Interviewer: How does a binder cover exposed hydrophobic side chains while also satisfying the acidic groups and loop backbone around them? That is the problem posed by this site on the bacterial molybdopterin synthase sulfur carrier subunit.

Target: MKVNVLAFGIAKEIVGGSTVEVELTSDATVGELRAELEEQYPRLAQLASFMIAVNNEYAVADNALQQRDEIAIIPPVSGG

Starting minibinder, 75 residues: DPDFTKEEVIGFLKAHRDDAIKTIRESDSEKVRAYLRKKVKELEAVLSDPSLTLAELQKRLARIATQVAKFLAAQ

Predicted complex (target, then binder):
């Protein structure tokens, strides 16, 4: 399953674009997405913390993902 | 799974308000400026309401930040 993740501010600079495609298993969770993002982009892991929103809602690690979900990284700062 | 304090979520909200204000100042598009002025007002209303709980602040931040990210990506 491939999901598209919206990135803005410092997150956009870190991932190199306003969206990033992430490949996940077909039954992946938000926690698995966070882990994959931090592995591919160590600078995201270096932020104090960032939030993940799914379909305009705050998402927790156990929430399941679908390919059509609208996903955004919410960084703790606006960027440099 | 990170836990956020109320103060940390308020910091997120303030940073996003300040980024929106900066984008308004730098944008040549009235469509962008008008949209973001509305979002700044939403963020300021959230920041000025002492009755909002941590969960309510997180929900408002997620909604507003996602809407802004989606709008800007479409420009």

Designer: The starting binder meets it mainly with helices 1 and 3. Every structure and effect here is predicted, and none rests on a binding measurement. Each mutant is compared with the template, the best design so far.

Interviewer: What does T66W do in helix 3?

Designer: It is predicted to impair binding. Threonine lies against target N56 and E70, whereas the tryptophan mutant cannot be placed reliably. The ring may be too large.

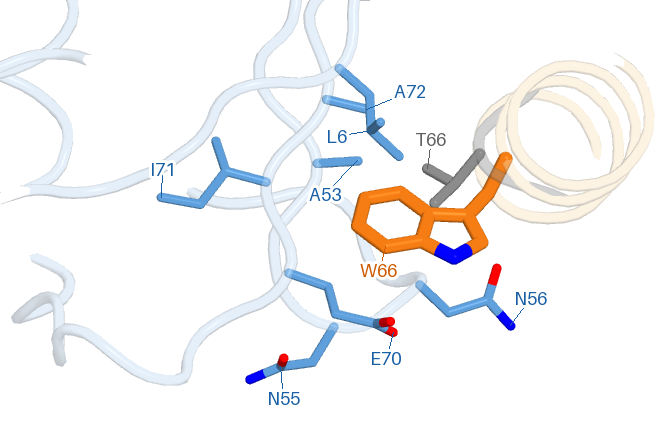
T66W near target N56 and E70, with the old side chain gray, the new one orange and target residues blue. Throughout, dashed lines are the polar contacts of just the one model drawn; only those that persist from model to model count as bonds in the text.

Interviewer: And L61V, on the same helix?

Designer: Predicted binding is about the same, so the template stays. Leucine touches target M51 and I74; the shorter valine keeps only M51, apparently enough here.

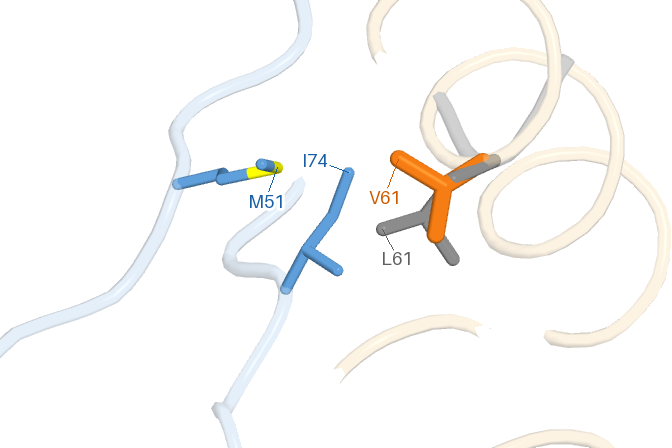
L61V with target M51 and I74.

Interviewer: What about R63L?

Designer: It is computed to be neutral. Arginine grazes target N56 and leucine rests against it, but a hydrocarbon probably gains little beside a polar amide.

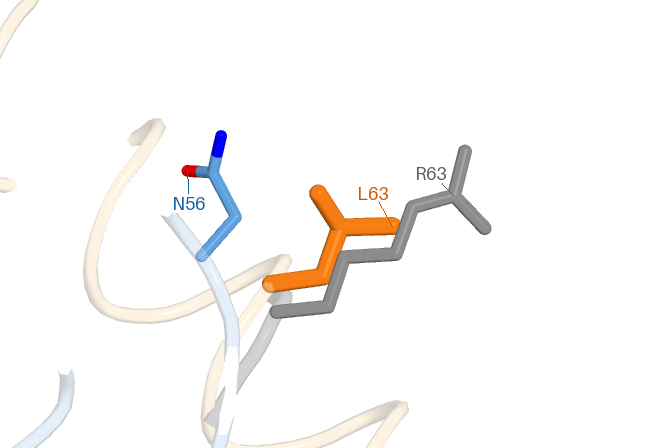
R63L beside target N56.

Interviewer: How does L61S fare?

Designer: This mutant is a poorer predicted binder. Leucine's contacts with target M51 and I74 give way to an uncertain pose. Since valine is tolerated, the position seems to need a hydrophobic side chain.

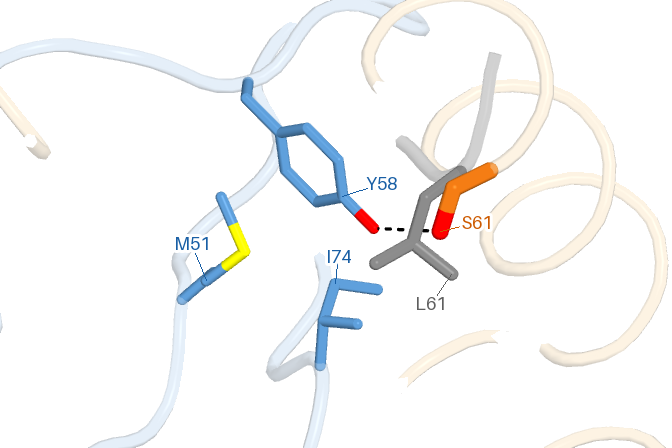
L61S with target M51, Y58 and I74.

Interviewer: And A15Y, in helix 1?

Designer: It is predicted to bind worse. Alanine sits against target V77, while tyrosine only brushes that loop and target G9 and I10. Binder H16 also loses its hydrogen bond to the target P75 backbone, suggesting that the ring displaces the helix.

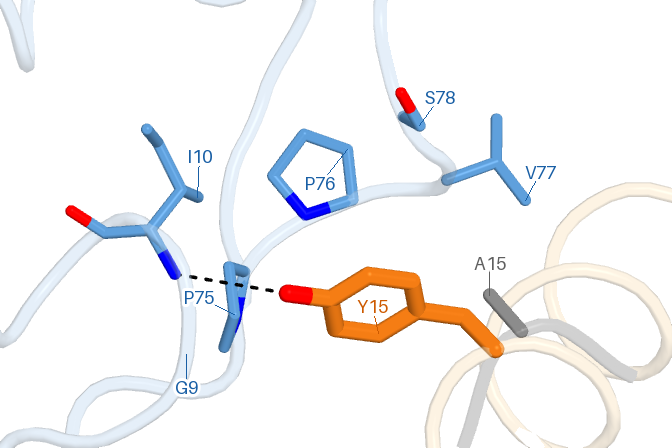
A15Y among target G9, I10 and P75 to S78.

Interviewer: What happens with R63N?

Designer: Predicted binding hardly changes. Asparagine, like arginine, only skims target N56, so this position appears to contribute little.

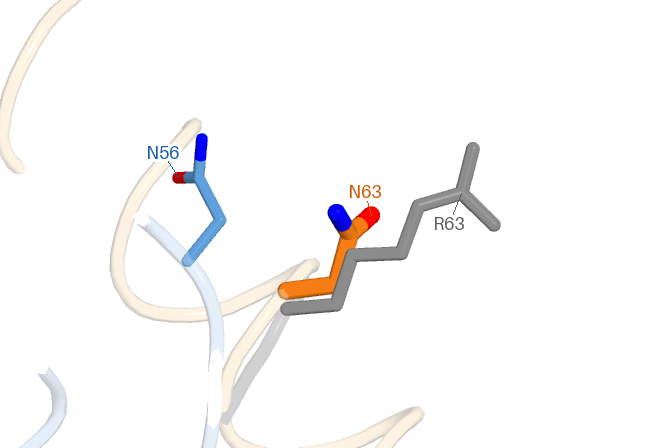
R63N next to target N56.

Interviewer: What about H16N, in helix 1?

Designer: It is a far better predicted binder and becomes the template. Asparagine keeps histidine's contact with target F8 and its hydrogen bond to the P75 backbone, but no longer packs against I74 or P75. A smaller donor may make that bond with less strain, though the contacts alone don't explain so large a gain.

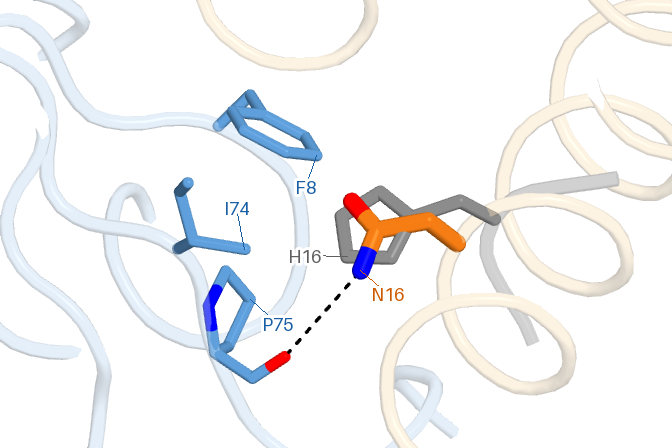
H16N with target F8, I74 and P75.

Interviewer: And Q67N, in helix 3?

Designer: The computed effect is negligible, and the edit is not kept. A glancing contact with target N56 becomes a hydrogen bond, which may merely replace one to water.

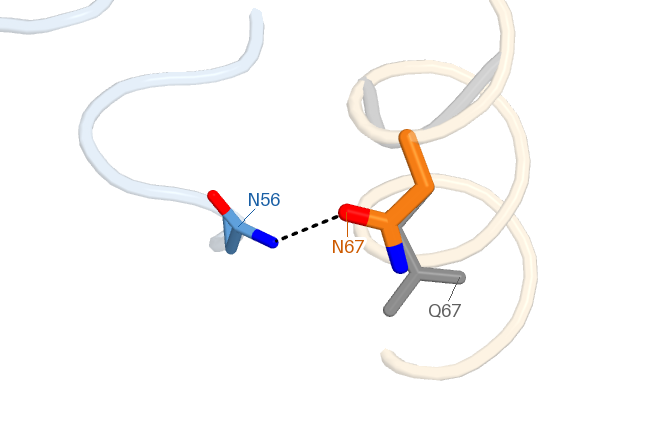
Q67N beside target N56.

Interviewer: What does A73I do, near that helix's end?

Designer: It is computed to be strongly unfavorable. Isoleucine presses on target L6 and S18, which alanine scarcely reaches, and distant binder D1 loses its hydrogen bond to the target A61 backbone. The added bulk may tilt the binder.

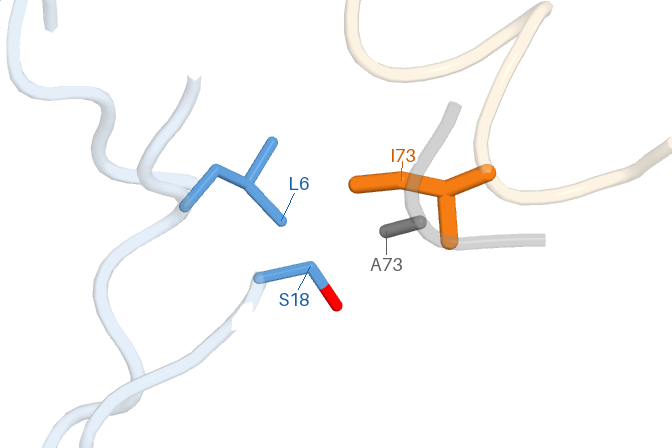
A73I with target L6 and S18.

Interviewer: And A73T?

Designer: It is predicted to impair binding, though less severely. Threonine makes firmer contact than alanine with target L6 alone. Both replacements branch close to the backbone, and the penalty seems to grow with size.

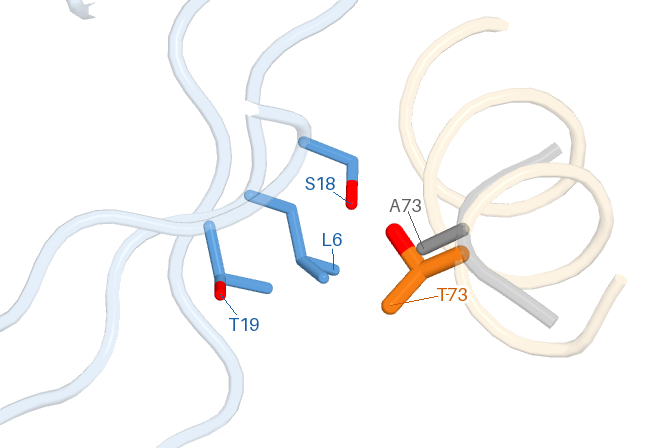
A73T near target L6, S18 and T19.

Interviewer: How about Q58P, early in helix 3?

Designer: Predicted binding is essentially unchanged. Proline touches target Y58 as glutamine does. Binder D1 loses a salt bridge to target R34, and binder P2 leaves target S49, with no evident net cost.

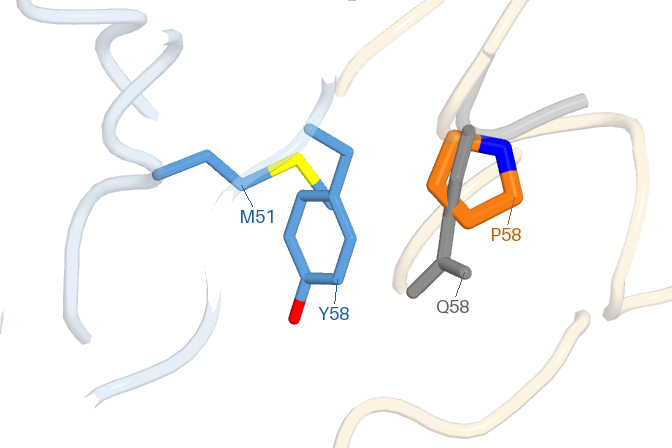
Q58P with target M51 and Y58.

Interviewer: And Q58L?

Designer: It is predicted to improve binding and joins H16N in the template. Leucine keeps target Y58 and adds M51, plausibly burying more hydrophobic surface. Elsewhere, binder D19 gains target F8 and G9, and binder K22 forms a salt bridge with target E13, while binder D1 lets go of target R34 and A61.

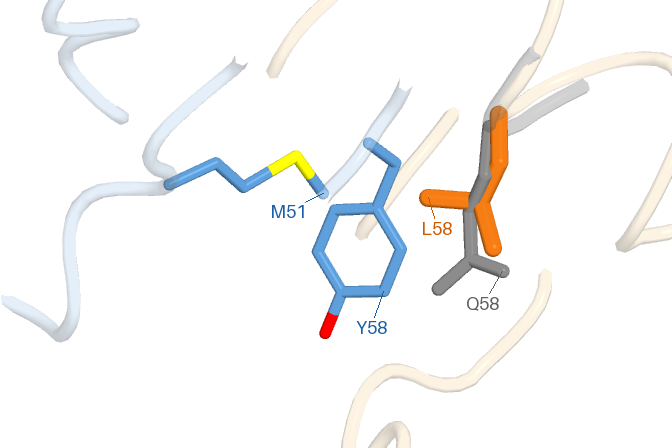
Q58L beside target M51 and Y58.

Interviewer: What comes of T66D?

Designer: This mutant is predicted to bind far worse. Threonine contacts target N56, E70 and A72; aspartate keeps N56 but brings its negative charge close to E70, so repulsion is likely. The new contacts of binder D19 and K22 disappear too, although binder A69 and K70 reach target F8 and L6, respectively.

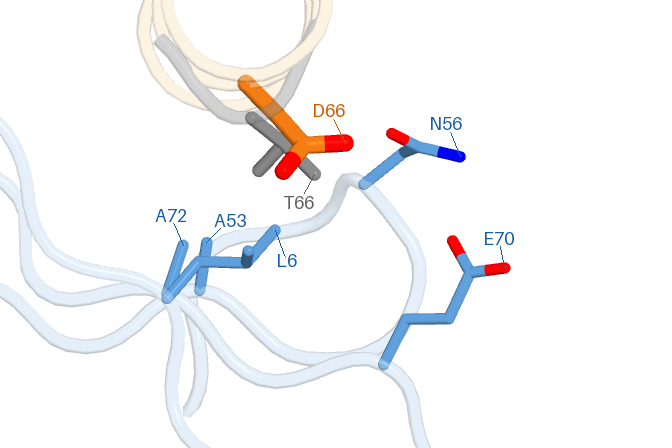
T66D among target N56, E70 and A72.

Interviewer: What about L72M, in helix 3?

Designer: It is computed to be favorable and enters the template. Both side chains lie against target F8, but flexible methionine may fit the ring better. Binder T23 now meets that ring too, while binder D19 loses a hydrogen bond to target S78.

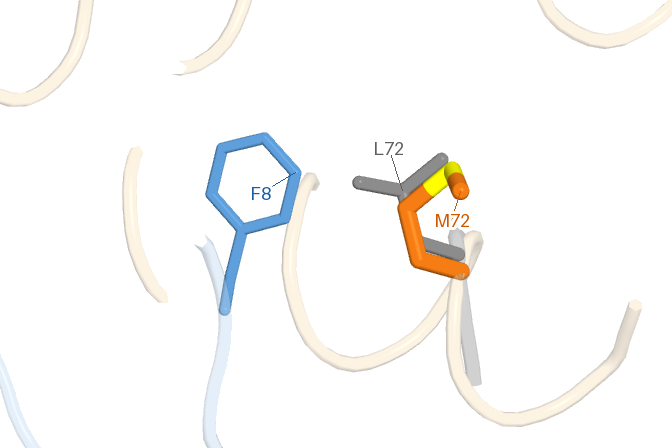
L72M with target F8.

Interviewer: And A69I, a turn earlier?

Designer: It is a much poorer predicted binder. Alanine lightly touches target L6, A7 and F8; isoleucine packs against these and A72. However, binder L61 loses target I74 and binder T66 loses target E70, as though the larger group wedges the helix away.

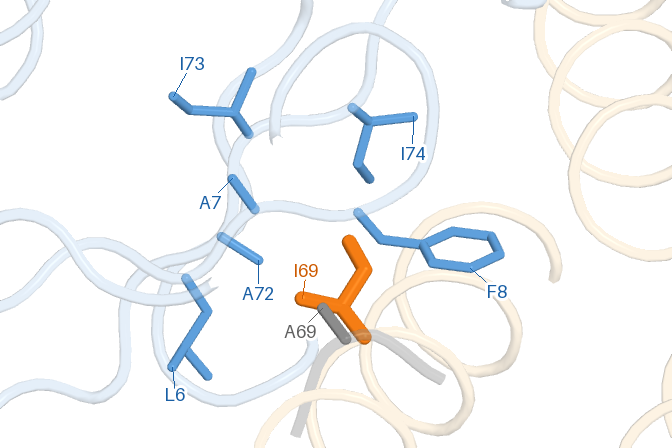
A69I among target L6, A7, F8 and A72.

Interviewer: How does A15E fare?

Designer: It is predicted to impair binding greatly. Alanine contacts target V77 and S78, glutamate only V77. Binder D19 loses target F8, G9 and its hydrogen bond to the I10 backbone, while binder N16, A65 and A69 move against target F8. As with tyrosine, a larger side chain seems to disturb helix 1.

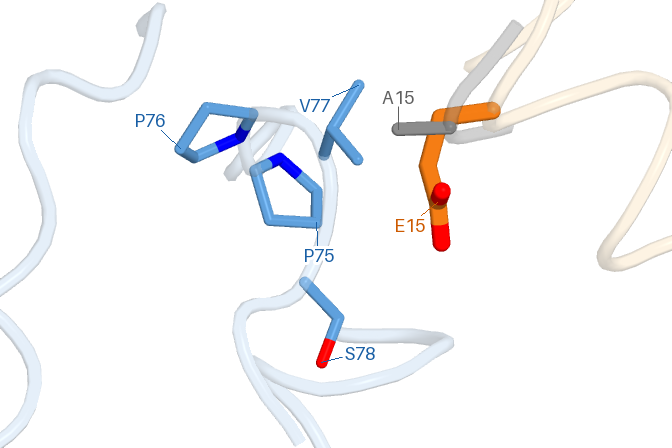
A15E beside target P75 to S78.

Interviewer: Which design comes out best overall?

Designer: H16N/Q58L/L72M, a far better predicted binder than the start, with a confidently modelled interface.

Its sequence: DPDFTKEEVIGFLKANRDDAIKTIRESDSEKVRAYLRKKVKELEAVLSDPSLTLAELLKRLARIATQVAKFMAAQ

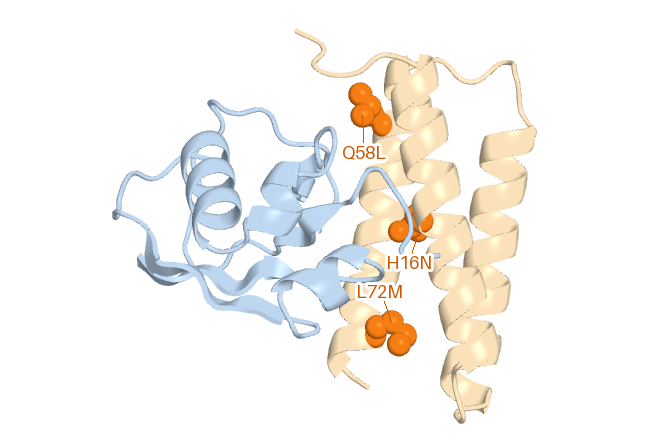
The final complex, with the target pale blue, the binder pale orange and the H16N/Q58L/L72M side chains as orange spheres.

Interviewer: So what does this target want from a binder?

Designer: The predictions favor hydrophobic cover over target M51, Y58 and I74, supplied by binder F4, F12, L58, L61 and A65. Valine is tolerated at binder position 61, but serine is disfavored. Target F8 is surrounded by binder D19, A20, T23, V68 and M72, with methionine preferred to leucine at 72.

Polar contacts border these patches. Binder D19 hydrogen-bonds to the backbone of target I10 and G79, while binder K22 and K70 pair with target E13 and E70, though no edit tests them directly. Asparagine is preferred to histidine at binder position 16, even though it is not among the final design's main contacts.

The predictions also favor alanine at binder positions 15, 69 and 73, where every larger residue tried is unfavorable, even when it adds contacts. At binder position 66 they favor threonine: avoid a bulky ring there, or a negative charge beside target E70.